# Designing an antibody Fv against small ribosomal subunit protein bS16

Target, bS16: MAVRIRLRRMGAKKRPYYRLVVADSRVPRDGSYIEAIGSYDPMTEPAVIKVDVEKALLWLSRGAQPSDSARQVLEKAGVLEKYKSGTAAGSGEEGEQNGALAGAGAQDGGTN

Starting Fv, numbered sequentially along each chain: VH: QVQLQESGPGLVAPSQSLSITCTVSGFSLTDYGVNWVRQPPGKGLEWLGMIDDVGITRYNSALKSRLSISKDNSKSQVFLKMNSLHTDDTARYYCARQRGRSLLYWGQGTTLTVSS VL: DIVLTQSPASLSASVGETVTITCRASGNIDGHLAWYQQKQGKSPQLLVYSASKLEDGVPSRFSGSGSGTQYSLKINSLQPEDFGSYYCQHMDIETLTFGGGTKLEIK

Co-folded model of the target and the binder:
Amino acid sequence: MAVRIRLRRMGAKKRPYYRLVVADSRVPRDGSYIEAIGSYDPMTEPAVIKVDVEKALLWLSRGAQPSDSARQVLEKAGVLEKYKSGTAAGSGEEGEQNGALAGAGAQDGGTN
Amino acid sequence: QVQLQESGPGLVAPSQSLSITCTVSGFSLTDYGVNWVRQPPGKGLEWLGMIDDVGITRYNSALKSRLSISKDNSKSQVFLKMNSLHTDDTARYYCARQRGRSLLYWGQGTTLTVSS
Amino acid sequence: DIVLTQSPASLSASVGETVTITCRASGNIDGHLAWYQQKQGKSPQLLVYSASKLEDGVPSRFSGSGSGTQYSLKINSLQPEDFGSYYCQHMDIETLTFGGGTKLEIK
């Protein structure tokens, strides 16, 4: 089963945003998803990113593949840097980033 | 200081494709979205589309089938492509950096003429 | 999609006069409206955002107001440099829309 991390458009007309979700890759983009692990609001200054870091690290360790935009969200939240370092859920933090950059790309099973 | 600068072909024949580059400085494309806006001679502003800080694109629905917006974060460049040009696509083309729900910084624009 | 209707389409006024330009939205936009000035041959410049917040460096003779579907830009004591075109703008997550514009000309 291929599992993806992707952004799903959400919200009412007054608070549109994206939810960062884990979904089966065979399910349509607006279909059901397994779990929500964060959110992204591009309409603020700066943009608001919220990620459940422990959940994100867990799904990455299970081989979940982020889409290009989800990868950038995870990178800005510092998740990909933590995953690359091999520090699985060491803090238990929920990352909230106001457009801040994480700066590191993910690598499968590696540390840098 | 934030700057945006558009560069394009100037003159293009009908049915051909347009490619315009927006080169930015003073900010990172990973921090801000960029919008494309055009203005035909003597007419108002028309939004074409955008690419946000995480790479999500949106397009004007009337033009969506002909538009493609992409970027290269490392080169600080945003690209606008438009296919199947008509003489009605003659306009000044701007790129603008998004700030929240508004467009604070604009390029000077580049003129495209679509003519035989 | 939200449609913005500006009025008037054109306006003649003298230096020193006070003018008001209106922008009507086809549905509630909850104050998410911006105003731009465009002088002939130049790029648009942001004047007002969030309906009533004046952008840094914009003269205080400009003011925005409104809520719901009805919005206005007021220019007190017009100066020679205020003549040009004015646009309102709304953005949601899906689209960005401009009003049709108002051309402000010297009488």

However plausible they seem, all structures and binding effects described here are predictions, not measurements.

## CDR-H2, CDR-L3 and the surface around target Y18 and Y40

When round 1 introduced heavy-chain D53->Y + R101->Q, the prediction was looser binding. D53, in CDR-H2, had hydrogen-bonded to and packed on target Y40 while forming a salt bridge with target K76. R101, in CDR-H3, had rested on target M43. The variant had no reliable pose. Tyrosine cannot keep a salt bridge, which may have mattered, but the two mutations were not tested separately.

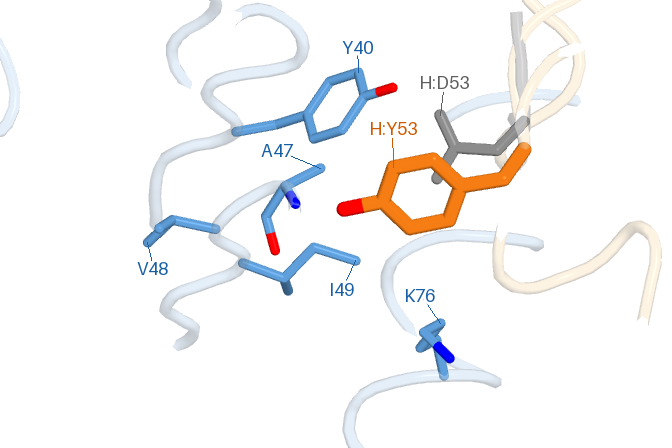
Heavy-chain D53->Y near target Y40 and K76, with the old side chain gray, the new one orange and target residues blue. Each close-up shows one of several predicted models, with close polar atoms joined by dashes; the description keeps to bonds found in a majority of the models.

In round 2 the binder was changed by light-chain I93->F, and a large predicted impairment followed. I93, in CDR-L3, had packed against target P16, Y17, Y18, P42 and M43. No dependable placement emerged for the variant, suggesting that a flat, rigid ring suited this patch less well than a branched aliphatic side chain.

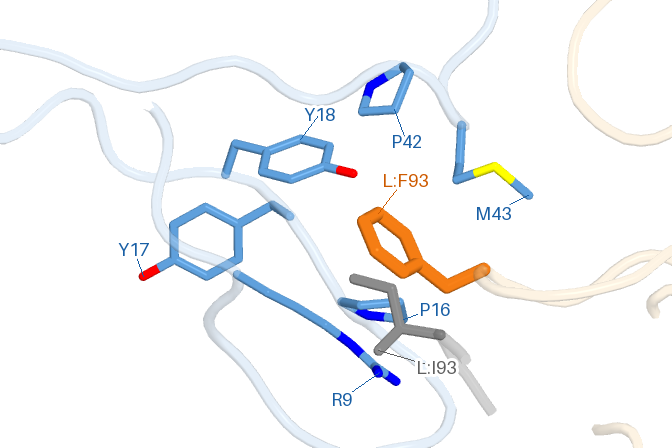
Light-chain I93->F with target P16, Y17, Y18, P42 and M43.

Predicted binding by the heavy-chain D52->Y variant of round 3 far surpassed that of the parent sequence. This CDR-H2 position exchanged a hydrogen bond to target Y40 for packing on target P42 and M43, and heavy-chain Q98 gained a hydrogen bond to the P42 backbone. Proline and methionine offer a nonpolar surface, probably a poor neighbor for a carboxylate. The variant became the parent sequence.

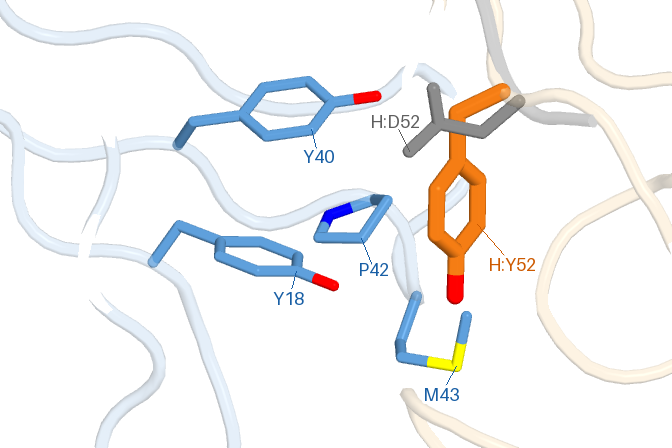
Heavy-chain D52->Y with target Y18, Y40, P42 and M43.

With heavy-chain V54->R in round 4, the computed result was much looser binding. V54 had nestled against target Y40 and the helix residues Q72 and V73, with a backbone hydrogen bond to Q72. The variant could not be placed with confidence. Arginine was plausibly too long and too polar for this spot, and its charge may have been unwelcome near target K76.

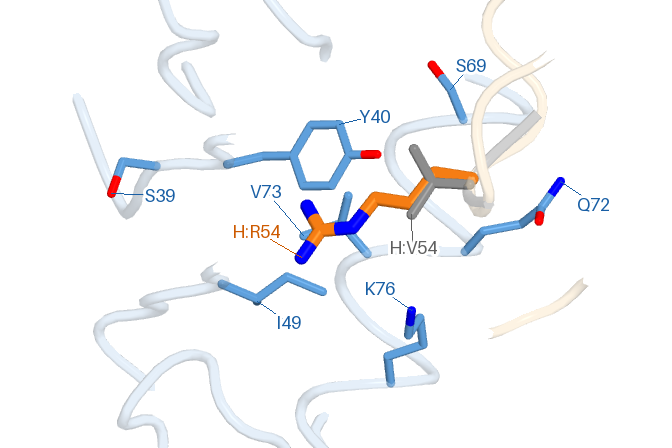
Heavy-chain V54->R laid onto the parent's pose, with target Y40, Q72, V73 and K76.

Round 5 brought light-chain D30->Y + I93->L, and predicted binding was enhanced. In CDR-L1, D30 had lacked a steady contact, whereas tyrosine packed on target K14, as rings often do along a lysine's hydrocarbon stem. L93 kept the parent's contacts with target R9, P16, Y17, Y18 and P42 and also reached M43. Heavy-chain V54 lost its backbone hydrogen bond. Either mutation could have supplied the gain, and both were carried forward.

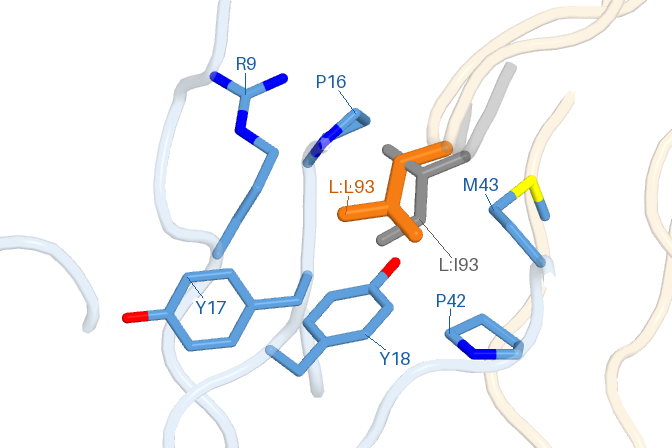
Light-chain I93->L with target R9, P16, Y17, Y18, P42 and M43.

## The loops facing target R9, K14 and P42 to E45

In round 6, expected binding by the variant with heavy-chain I56->V + G100->N + light-chain E94->P fell far behind that of the parent sequence. Heavy-chain I56 had packed on target L7, Y18 and Y40, heavy-chain G100 had grazed the target loop from P42 to E45, and light-chain E94 had formed a salt bridge with target R9. The pose became uncertain. Reduced packing, crowding at the glycine and loss of the charge pair were all possible causes.

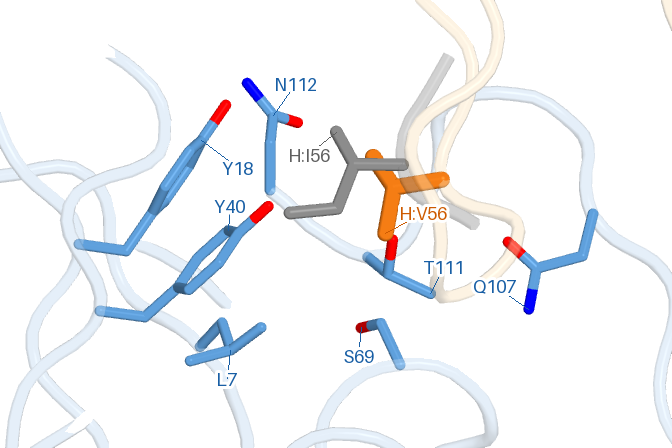
Heavy-chain I56->V laid onto the parent's pose, with target L7, Y18 and Y40.

Introducing heavy-chain R99->Q + light-chain Y30->K in round 7 loosened predicted binding. Q99, in CDR-H3, kept arginine's packing on target E45 and added a hydrogen bond to it, while K30 still touched target K14. The contacts alone did not explain the decline. Charge might have, since a positive group was removed beside a glutamate and another was placed beside a lysine.

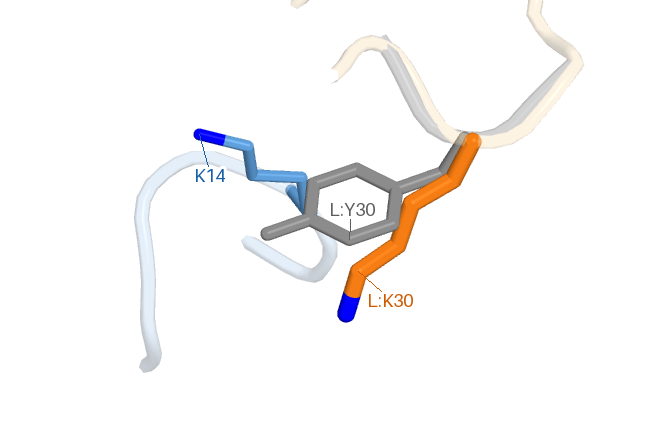
Light-chain Y30->K beside target K14, with the parent binder laid onto the new pose.

Round 8 changed the binder by heavy-chain Y52->L, with essentially no net effect on modelled binding. Leucine kept the contact with target P42 but not with M43, and heavy-chain D72 picked up a contact with A106 in the target's tail. Nonpolar packing on P42 therefore seemed to be enough, with no need for a ring. The parent sequence kept Y52.

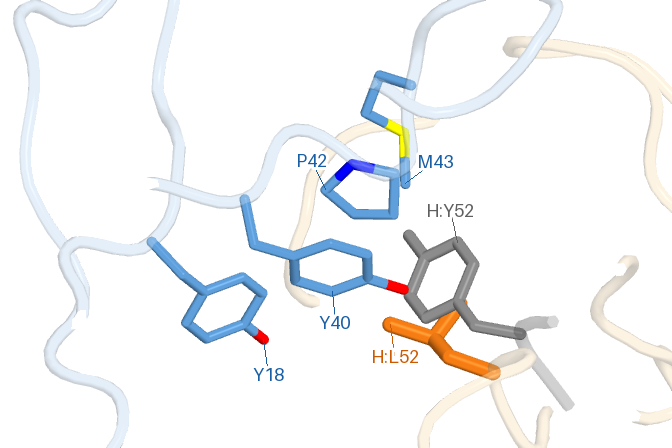
Heavy-chain Y52->L with target Y18, Y40, P42 and M43.

Predicted binding by the light-chain E94->Y variant of round 9 trailed that of the parent sequence. Tyrosine still packed on target R9 and also reached P16, but the salt bridge was gone, and light-chain L93 lost touch with R9. The extra packing apparently did not make up for the missing negative charge.

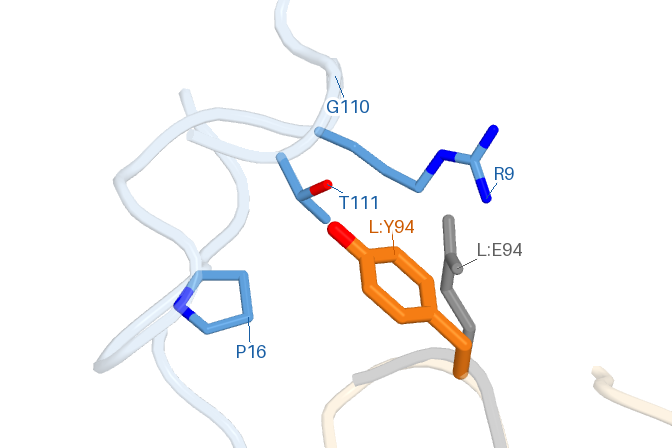
Light-chain E94->Y with target R9 and P16.

When round 10 introduced heavy-chain G55->V + T57->L + Q98->S, computed binding was much looser. In the target's tail, G55 had brushed Q107 and T57 had hydrogen-bonded to the backbone of G109. Q98 had bonded to the backbone of target P42. No trustworthy pose was found. Serine may have been too short to reach P42, or valine may have strained a loop shaped around glycine.

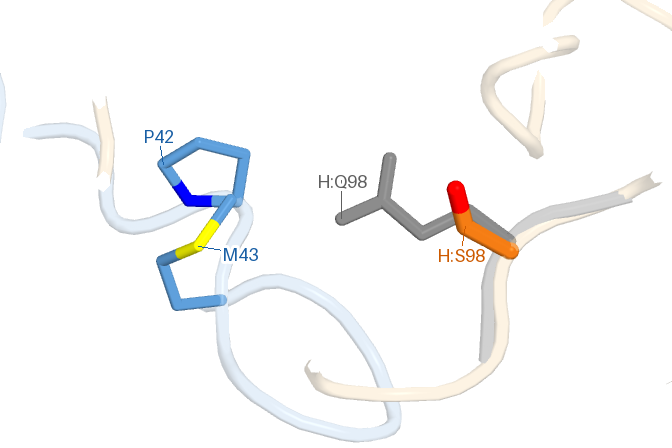
Heavy-chain Q98->S laid onto the parent's pose, with target P42 and M43.

In round 11 the binder received heavy-chain Y52->L + R99->F + light-chain E55->A, and an enhancement of binding was predicted. L52 again packed on target P42. F99 lay against target E45, and neighboring heavy-chain G100 gained a backbone hydrogen bond to that glutamate, while heavy-chain I56 left target L7. Light-chain position 55, in CDR-L2, had no steady contact before or after. Since L52 alone had been neutral, the gain presumably involved F99, A55 or the combination. All three entered the parent sequence.

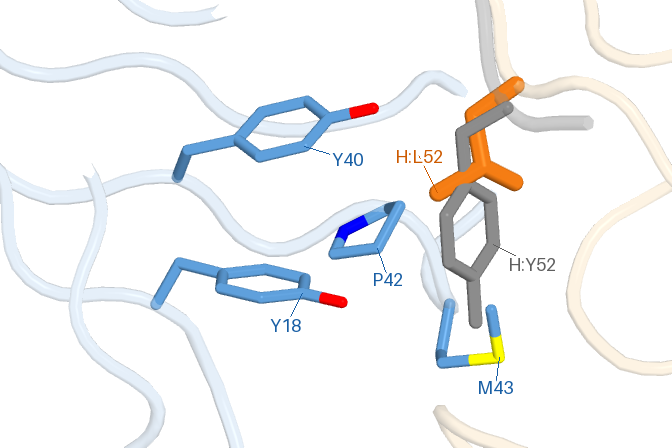
Heavy-chain Y52->L with target Y18, Y40, P42 and M43.

## The heavy-chain loops and the edges of the interface

In round 12, modelled binding by the heavy-chain L52->T + V54->F + I56->S variant lagged far behind that of the parent sequence. L52 had covered target P42, V54 had met target Y40, Q72 and V73, and I56 had packed on target Y18 and S69. The variant had no convincing pose. Two nonpolar side chains became smaller and polar while the third grew bulky, so CDR-H2 probably lost its fit, though no single mutation could be blamed.

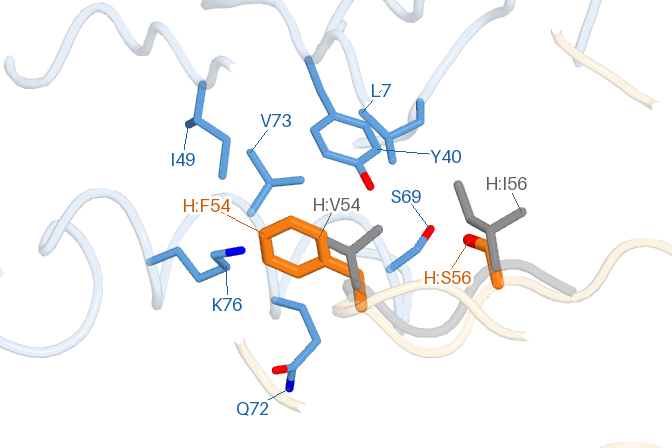
Heavy-chain V54->F + I56->S laid onto the parent's pose, with target L7, Y40, S69, Q72 and V73.

With heavy-chain Y32->E in round 13, the prediction was far looser binding. Y32, in CDR-H1, had only skimmed target E45, yet the variant's placement was unreliable. So slight a contact hardly explained the loss. Glutamate may have repelled E45, or the ring may have been supporting the binder's own loops.

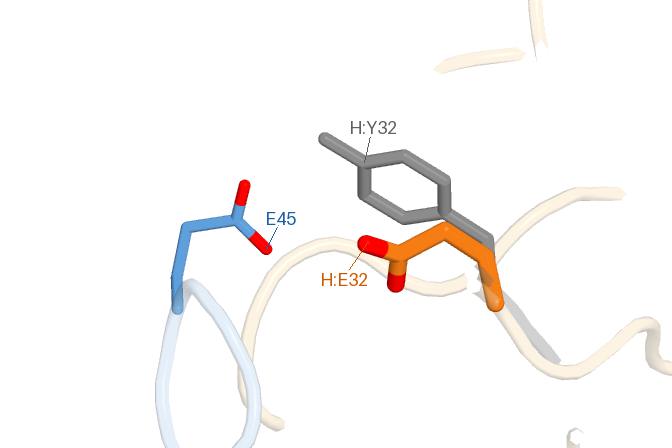
Heavy-chain Y32->E laid onto the parent's pose, beside target E45.

Round 14 applied heavy-chain R97->Y + light-chain Y30->L + L93->F, and a severe predicted impairment followed. Heavy-chain position 97 lost its faint contact with target E45. Light-chain L30 touched only target K14, where tyrosine had also reached K13. F93 kept target R9, P16, Y17 and Y18 but lost P42 and M43. Heavy-chain Q98 also lost its bond to P42, and heavy-chain I56 its contact with target S69. This agreed with round 2 in disfavoring F93, although the other mutations may have contributed.

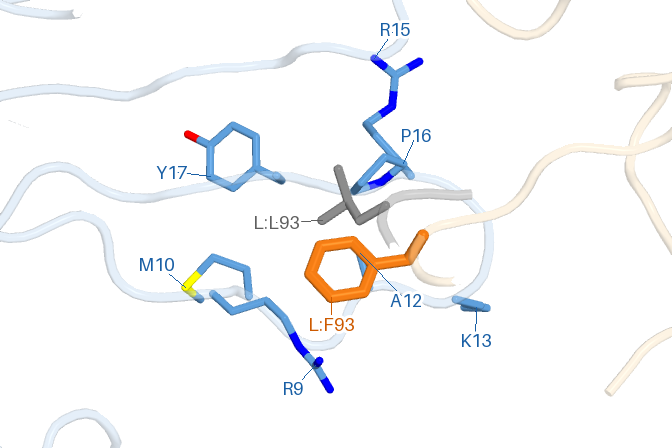
Light-chain L93->F with target R9, P16 and Y17.

Predicted binding by the heavy-chain T30->F + D31->E + F99->Y variant of round 15 fell short of that of the parent sequence. In CDR-H1, F30 kept the backbone hydrogen bond to target K76 and added packing on target E75 and K76, while E31 turned a marginal contact with K76 into a salt bridge. Y99 still packed on target E45. Heavy-chain V54 regained its backbone bond to target Q72, but heavy-chain G100 lost its bond to E45. That loss may have counted, but the contacts gave no clear explanation.

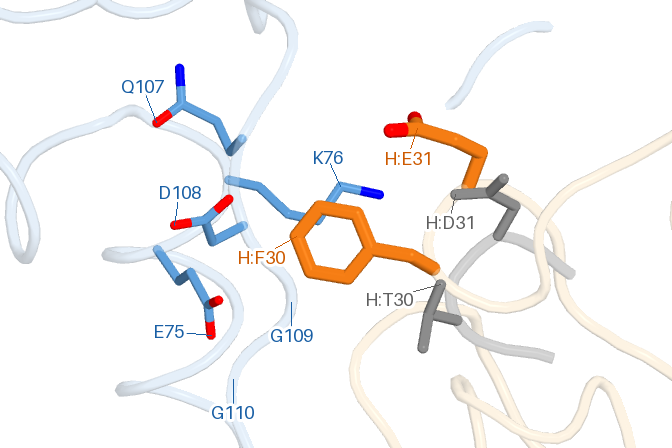
Heavy-chain T30->F + D31->E with target E75 and K76.

## What the predictions favor against bS16

The best design was the round 11 variant, with a confidently modelled interface and far better predicted binding than the start. Overall it carried heavy-chain D52->L + R99->F and light-chain D30->Y + E55->A + I93->L.

Its sequence: VH: QVQLQESGPGLVAPSQSLSITCTVSGFSLTDYGVNWVRQPPGKGLEWLGMILDVGITRYNSALKSRLSISKDNSKSQVFLKMNSLHTDDTARYYCARQFGRSLLYWGQGTTLTVSS VL: DIVLTQSPASLSASVGETVTITCRASGNIYGHLAWYQQKQGKSPQLLVYSASKLADGVPSRFSGSGSGTQYSLKINSLQPEDFGSYYCQHMDLETLTFGGGTKLEIK

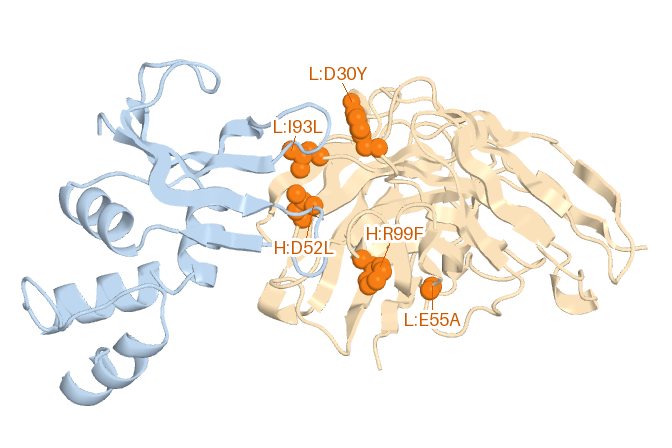
The whole final complex, with the target pale blue, the binder pale orange and side chains that differ from the start as orange spheres.

The predictions favored nonpolar packing around target Y18, Y40, P42 and M43. This meant tyrosine or leucine at heavy-chain 52, compact valine at heavy-chain 54, and leucine or isoleucine at light-chain 93. Heavy-chain I56 also packed here, though it was never changed alone.

Around that center, the favored design paired acids with the target's basic residues: light-chain E94 with R9 and, on less direct evidence, heavy-chain D53 with K76. Heavy-chain Q98 and G100 hydrogen-bonded to the target's P42 to E45 loop. Aromatic rings at heavy-chain 99 and light-chain 30 lay against target E45 and K14, respectively, although both arrived with other mutations.

The clearest things to avoid were arginine at heavy-chain 54, phenylalanine at light-chain 93, glutamate in place of heavy-chain Y32, and trading light-chain E94 for tyrosine. Added contacts at the edge of the interface did not by themselves ensure better predicted binding.